The binder covered a patch of the DUF427 domain-containing protein formed by three stretches of its chain: an isoleucine-rich strand running into a polar turn, a loop presenting histidine beside tryptophan, and another loop bearing a leucine among mostly small residues. The binder was an antibody Fv, with residues numbered sequentially along each chain. All structures and effects on binding described here were computed, and are at best plausible predictions rather than measurements.

Target sequence: MKAIWNNQIVAESANTIIIENNHYFPPESINPTYFKDSDTTSTCHWKGTANYKTIVVDGVANEDAAWYYANPSALAKGIAGYYAFWKGVKIES

Starting design: VH: QVQLVQSGAEVKKPGASVKVSCKASGYLFTSFLIHWVRQAPGQGLEWMGYIVPVFGKTKYNEKFRGKATMTSDTSASTAYMELSSLRSDDTAVYYCARFGSPSHALKYWGQGTTVTVSS VL: DIVMTQSPSTLSASVGDRVTITCKASQDIDDKLAWYQQKPGKAPKLLISDADTLQSGVPSRFSGSGSGTEFTLTISSLQPDDFATYFCQQSYDDAITFGQGTKLEIK

This is the structural model for those sequences.
Amino acid sequence: MKAIWNNQIVAESANTIIIENNHYFPPESINPTYFKDSDTTSTCHWKGTANYKTIVVDGVANEDAAWYYANPSALAKGIAGYYAFWKGVKIES
Amino acid sequence: QVQLVQSGAEVKKPGASVKVSCKASGYLFTSFLIHWVRQAPGQGLEWMGYIVPVFGKTKYNEKFRGKATMTSDTSASTAYMELSSLRSDDTAVYYCARFGSPSHALKYWGQGTTVTVSS
Amino acid sequence: DIVMTQSPSTLSASVGDRVTITCKASQDIDDKLAWYQQKPGKAPKLLISDADTLQSGVPSRFSGSGSGTEFTLTISSLQPDDFATYFCQQSYDDAITFGQGTKLEIK
Repeated sequence: MKAIWNNQIVAESANTIIIENNHYFPPESINPTYFKDSDTTSTCHWKGTANYKTIVVDGVANEDAAWYYANPSALAKGIAGYYAFWKGVKIES
Repeated sequence: QVQLVQSGAEVKKPGASVKVSCKASGYLFTSFLIHWVRQAPGQGLEWMGYIVPVFGKTKYNEKFRGKATMTSDTSASTAYMELSSLRSDDTAVYYCARFGSPSHALKYWGQGTTVTVSS
Repeated sequence: DIVMTQSPSTLSASVGDRVTITCKASQDIDDKLAWYQQKPGKAPKLLISDADTLQSGVPSRFSGSGSGTEFTLTISSLQPDDFATYFCQQSYDDAITFGQGTKLEIK
């Protein structure tokens, strides 16, 4: 699986976990040069609090386009630190 | 088409156990939680808990802890709920259900399994 | 647990009437409320999620409103097919709870 923003692969893995139709990419599968910190959070009732990152490729920013659970609930420990994508980030194999 | 198809009606005696199945199709089984909801005759809906199939984790409504055991078989795309030490007040229709996406409401429901406990 | 209280418990109305069902939460649940329709012998059908989001294939005569602790389901012009029991449900907490139900009888 590949996550693509502005024609660049920002994450790639054969070992994604699919939860609620979202591909969760292992933390080692991202290209960290494209990711910027964000203060945005959200809360999932069963996974816990999600943290966000902004994706920037060649000066083109997609604010809060990635989320991850740094400290997920006990029910979601299997995706701790995994990244999922939205807001027009393309997911393809 | 997302579908949840449950096992057939069961008639049991007090003290027995029953295992209700919920076979999922039309989506990747491990990608969504399976919820269990009961409805006693003439009564409302009561949430019993859920299973997280991808990790095999469960959460129970405390009322049903020790009564219900939720499991899944990912190779068969099937969730199970076992009720132990049946009593007459366990007589109900038992539903499996799944959230929609992106909504956090129970969009997809099994047809229900009637469990009758009678002496 | 978050207690969901519906009113009325039973409602009788005629075809063409505008009907309103109320659901009150024991605490602020934001907009995390769903409405279901259930006909005898059938599983519940989701009508509305997130207080006011009408589900695909649900007639536009159904609408939802509210936030916080008080929510309503409205049927603008009652049809014979709307005879059913209606339930609200909160999804704010991990432990889902339902209202006790409202039986809508059509005369």

In the starting model, heavy CDR-H1 lay along target Ile18, Glu20 and Asn21 and reached Trp46, while heavy CDR-H2 covered target Ile19, Trp46 and the loop around Leu75. Heavy Phe99 and light Asp94 met target His45. Each mutant was made from the running best, initially this design.

## Light Ile96 to Phe

According to the prediction, the light Ile96 to Phe mutant bound the target better than the starting design. The isoleucine, in CDR-L3, had made no consistent contact, whereas phenylalanine rested against target His45. The larger, flat side chain probably bridged a gap to the histidine ring. Although light Asp94 lost its packing against target His45 and Trp46, the substitution was carried forward.

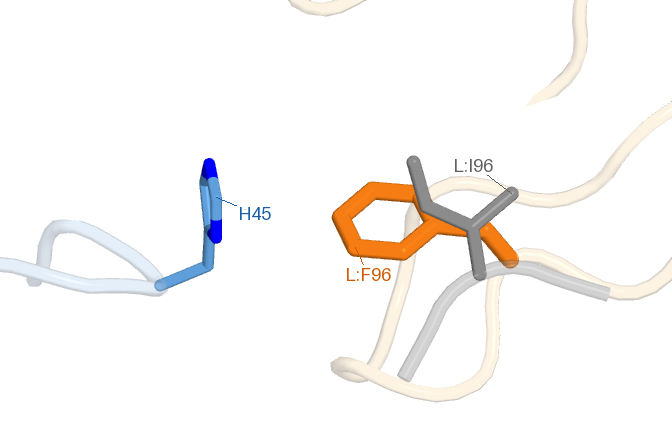
Light Ile96 to Phe beside target His45, with the old side chain in gray, the new in orange and target residues in blue. Dashes in these pictures mark polar contacts in a single prediction; some don't hold up in repeat predictions, and the text doesn't count them.

## Heavy Val52 to Pro and Val54 to Trp

Next to the running best, the mutant combining heavy Val52 to Pro and Val54 to Trp was predicted to bind far worse. These CDR-H2 valines had contacted target Trp46 and Ile19, respectively, and the mutant could not be placed reliably. Proline may have distorted the loop, or tryptophan crowded the strand, but their effects were not separated.

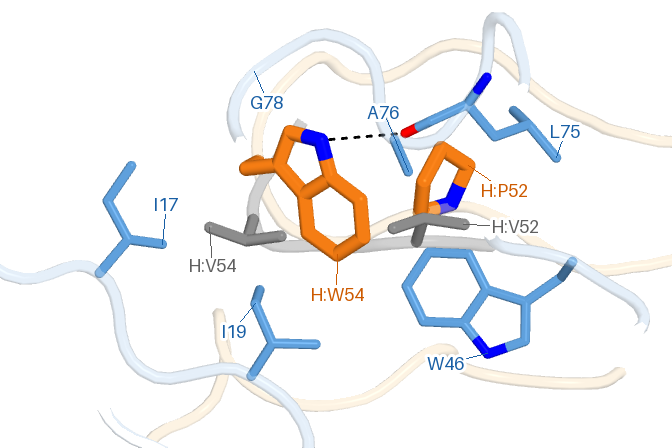
Heavy Val52 to Pro and Val54 to Trp, with target Ile17, Ile19, Trp46 and Leu75.

## Heavy Leu33 to Tyr

The heavy Leu33 to Tyr mutant, built from the running best, was modelled as much the weaker binder. The CDR-H1 leucine had lain against target Trp46, and no dependable complex emerged with tyrosine. A long, rigid side chain ending in a hydroxyl may not have fitted beside the indole.

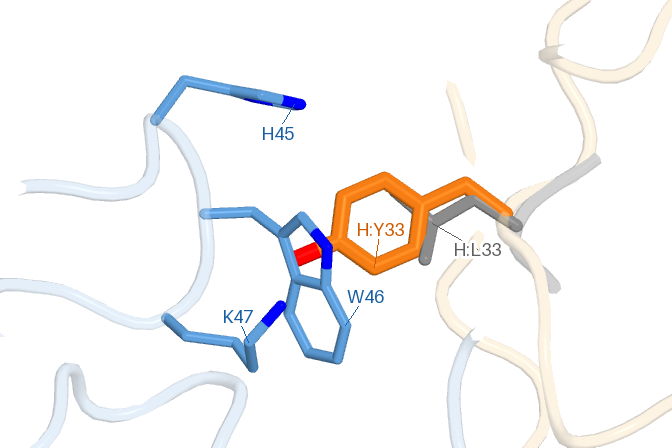
Heavy Leu33 to Tyr, laid onto the earlier design's pose, with target His45, Trp46 and Lys47.

## Light Ser91 to Asn

With light Ser91 to Asn, the binder was expected to hold the target about as firmly as before. This CDR-L3 serine had no lasting contact, and asparagine only grazed target His45, apparently too lightly to matter. Serine was retained.

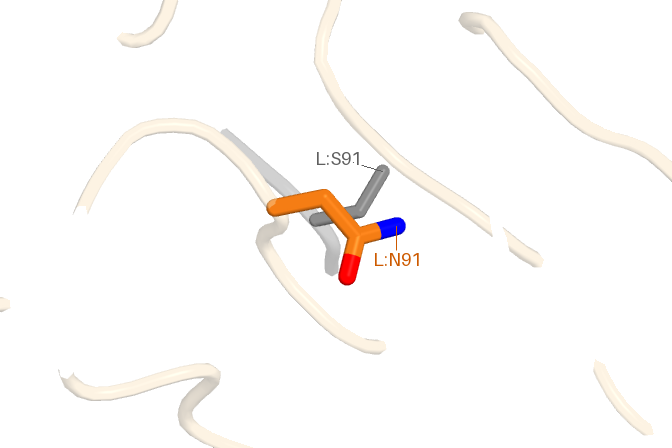
Light Ser91 to Asn, with no target residue near enough to be drawn.

## Heavy Lys57 to Tyr and His104 to Gln

Carrying heavy Lys57 to Tyr and His104 to Gln, the binder formed a predicted interaction far weaker than that of the running best. The CDR-H2 lysine had leaned on target Leu75, and the CDR-H3 histidine on target His45. Contacts with two target loops were thus at stake, but the mutant's placement was uncertain and neither substitution could be singled out.

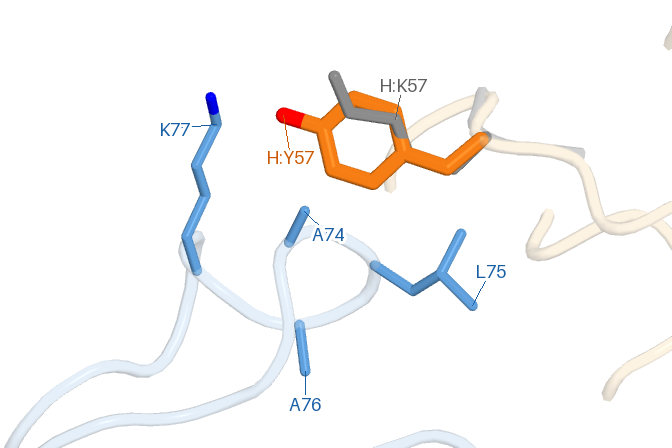
Heavy Lys57 to Tyr beside target Ala74, Leu75, Ala76 and Lys77.

## Heavy Thr30 to Met and Phe32 to Arg

Here heavy Thr30 to Met and Phe32 to Arg were examined in CDR-H1, and computed binding was diminished. Methionine, like threonine, only brushed target Ile18. Phenylalanine had covered target Glu20 and Asn21, whereas arginine kept only Glu20, with no salt bridge evident despite their opposite charges. The lost aromatic cover was a plausible cause, though it was not tested alone.

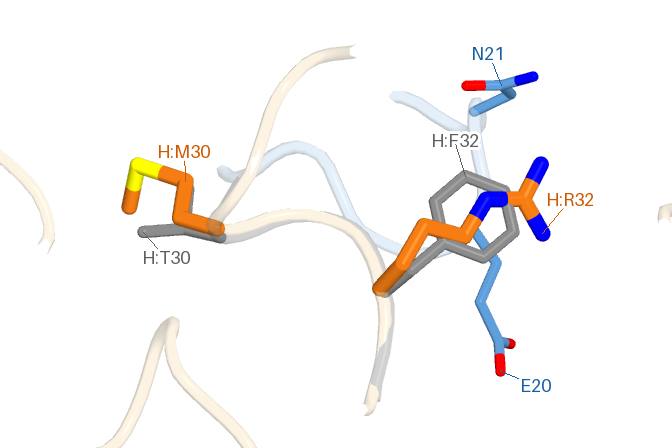
Heavy Thr30 to Met and Phe32 to Arg, with target Glu20 and Asn21.

## Heavy Thr30 to Lys

According to the prediction, the heavy Thr30 to Lys mutant bound much like the running best. The marginal contact with target Ile18 disappeared at no clear cost, suggesting a peripheral position and lending indirect support to arginine as the source of the preceding loss. Threonine stayed.

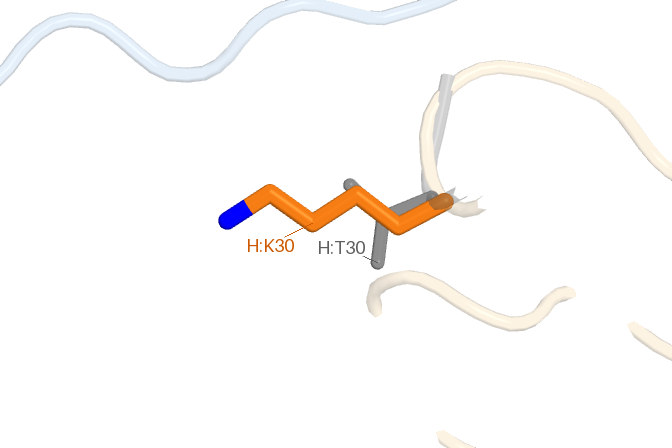
Heavy Thr30 to Lys, with no target residue within drawing range.

## Heavy Leu33 to Pro

Next to the running best, the heavy Leu33 to Pro mutant was computed to bind worse. Its position on the target was unresolved. Proline lacks both the reach of leucine and a backbone amide hydrogen, so it may have left target Trp46 less covered or reshaped CDR-H1.

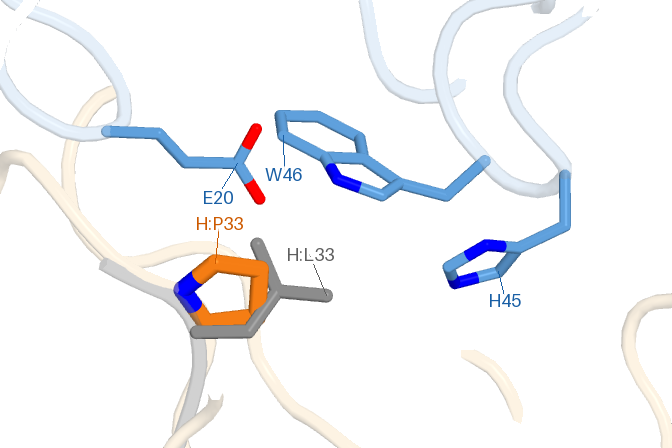
Heavy Leu33 to Pro, with target Glu20, His45 and Trp46.

## Heavy Phe55 to His

The heavy Phe55 to His mutant was built from the running best and predicted to be by far the weaker binder. This CDR-H2 phenylalanine had spanned target Ile19, Ala76 and Gly78, and histidine yielded no trustworthy arrangement. Its smaller, more polar ring was presumably ill suited to residues offering no side-chain hydrogen bonds.

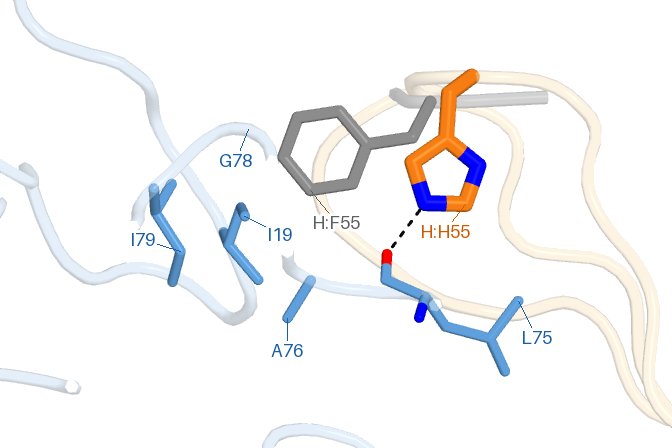
Heavy Phe55 to His among target Ile19, Leu75, Ala76, Gly78 and Ile79.

## Heavy Val54 to Thr and light Phe96 to Ile

With heavy Val54 to Thr and light Phe96 to Ile, the modelled binder held the target far less firmly, and its orientation was uncertain. The light substitution removed the ring that had proved favorable beside target His45. Threonine, though shaped like valine, may have added to the loss by bringing a hydroxyl toward nonpolar target Ile19.

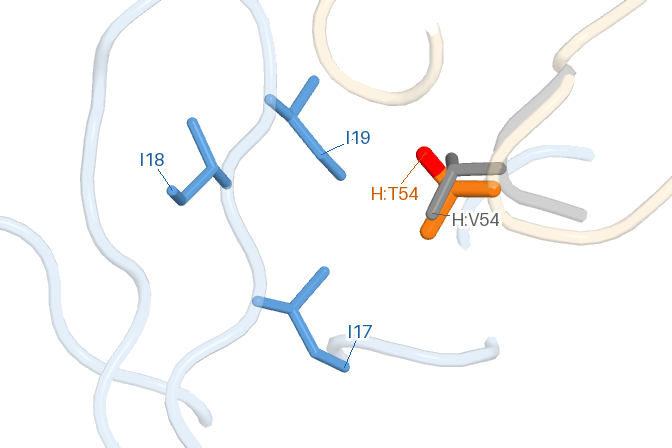
Heavy Val54 to Thr beside target Ile17, Ile18 and Ile19.

## Heavy Phe32 to Ser and Lys57 to Ser

Carrying heavy Phe32 to Ser and Lys57 to Ser, the binder formed a far weaker computed interaction than the running best. No reliable complex was obtained. The serines were probably too short to replace phenylalanine against target Glu20 and Asn21 or lysine against target Leu75, although the share of each remained unknown.

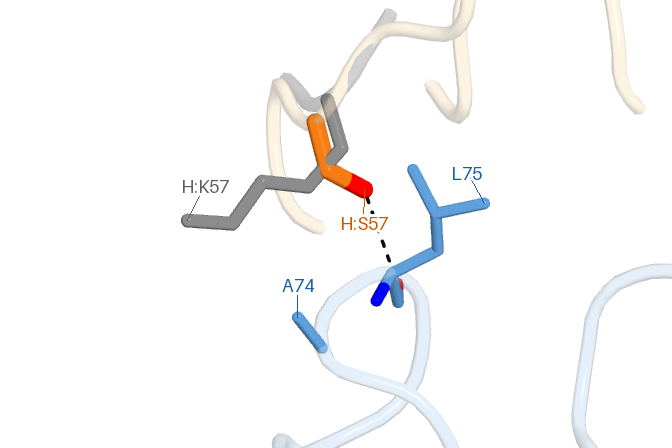
Heavy Lys57 to Ser beside target Ala74 and Leu75.

## Heavy Phe99 to Glu

Here heavy Phe99 to Glu was examined in CDR-H3, and predicted binding was greatly enhanced. Phenylalanine had simply rested on target His45, whereas glutamate formed a hydrogen bond to it. Heavy Tyr50 also gained contact with that histidine and light Asp94 regained its packing against target His45 and Trp46, while heavy Phe55 lost target Ala76.

A carboxylate is a good acceptor for an imidazole hydrogen. This pairing and the surrounding adjustments apparently outweighed any repulsion from nearby target Glu20. The mutant became the running best.

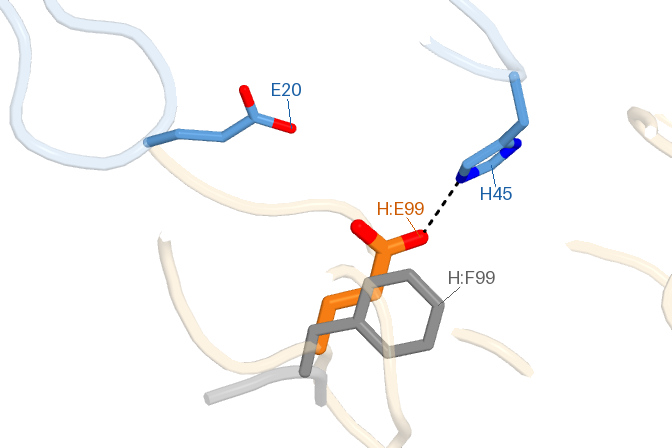
Heavy Phe99 to Glu, with target Glu20 and His45.

## Heavy Tyr50 to Phe and Pro53 to Ile

According to the prediction, the mutant with heavy Tyr50 to Phe and Pro53 to Ile bound better than the running best. Phenylalanine kept the tyrosine's contacts with target His45 and Leu75 and added Trp46, while heavy position 53 had no steady contact in either form. Heavy Glu99 now also packed against target His45, and light Asp94 exchanged its earlier hydrogen bond and packing for a backbone-to-backbone bond with that residue.

Losing the hydroxyl may have suited the nonpolar surroundings, or replacing proline may have relaxed CDR-H2. Neither was tested alone, and both were carried forward.

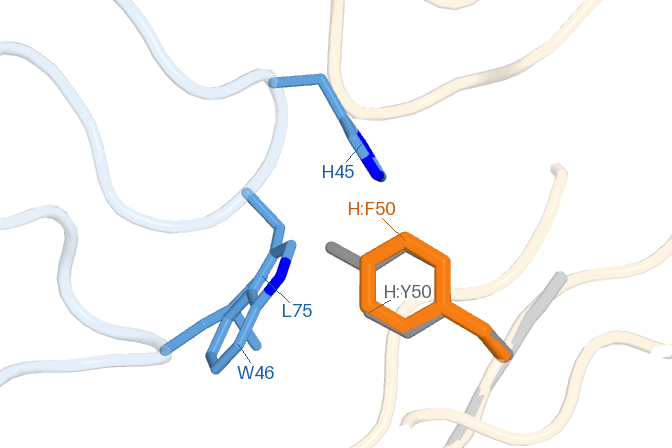
Heavy Tyr50 to Phe, with target His45, Trp46 and Leu75.

## Heavy Lys57 to Glu

Next to the running best, the heavy Lys57 to Glu mutant was expected to bind about equally well. The lysine's hydrogen bond to the backbone of target Ala74 was lost, but glutamate still lay against target Leu75, now joined by heavy Lys59. Positive charge therefore seemed dispensable here, at least while that packing persisted. Lysine was kept.

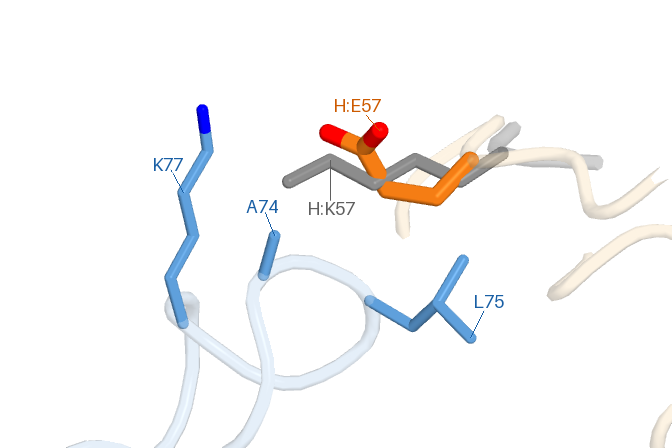
Heavy Lys57 to Glu beside target Ala74, Leu75 and Lys77.

## Heavy Leu33 to Ile

The heavy Leu33 to Ile mutant, built from the running best, was modelled as neither clearly stronger nor weaker. Isoleucine preserved the contact with target Trp46, although light Asp94 lost its backbone bond to target His45. Together with the tyrosine and proline results, this suggested a preference for a medium-sized aliphatic side chain. Leucine remained.

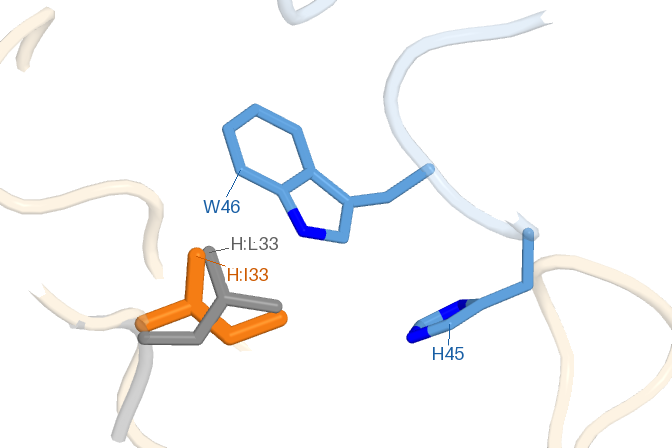
Heavy Leu33 to Ile beside target His45 and Trp46.

## The resulting design and the target's preferences

The best design overall carried light Ile96 to Phe with heavy Tyr50 to Phe, Pro53 to Ile and Phe99 to Glu. It was predicted to bind far better than the starting design, through a confidently modelled interface.

Final design: VH: QVQLVQSGAEVKKPGASVKVSCKASGYLFTSFLIHWVRQAPGQGLEWMGFIVIVFGKTKYNEKFRGKATMTSDTSASTAYMELSSLRSDDTAVYYCAREGSPSHALKYWGQGTTVTVSS VL: DIVMTQSPSTLSASVGDRVTITCKASQDIDDKLAWYQQKPGKAPKLLISDADTLQSGVPSRFSGSGSGTEFTLTISSLQPDDFATYFCQQSYDDAFTFGQGTKLEIK

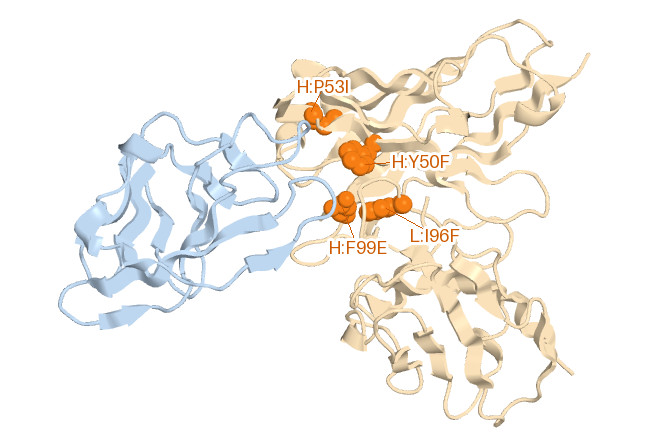
The final complex, with the target in pale blue, the binder in pale orange and side chains that differ from the start as orange spheres.

The predictions favored surrounding target His45 with a hydrogen-bond acceptor, heavy Glu99, and an aromatic ring, light Phe96, alongside heavy Phe50, heavy His104 and the backbone of light Asp94. Elsewhere they favored nonpolar cover: leucine or isoleucine at heavy 33 against target Trp46, and phenylalanine at heavy 55 against target Ile17, Ile19 and Gly78. Compact valines at heavy 52 and 54, and heavy Phe32 over target Glu20 and Asn21, also appeared preferable, though only on the evidence of paired substitutions.

Heavy 30, heavy 57 and light 91 each tolerated the substitution tried there alone. The predictions argued against tyrosine or proline at heavy 33, a polar ring at heavy 55 and, less certainly, disturbing the two valines or removing the ring at heavy 32.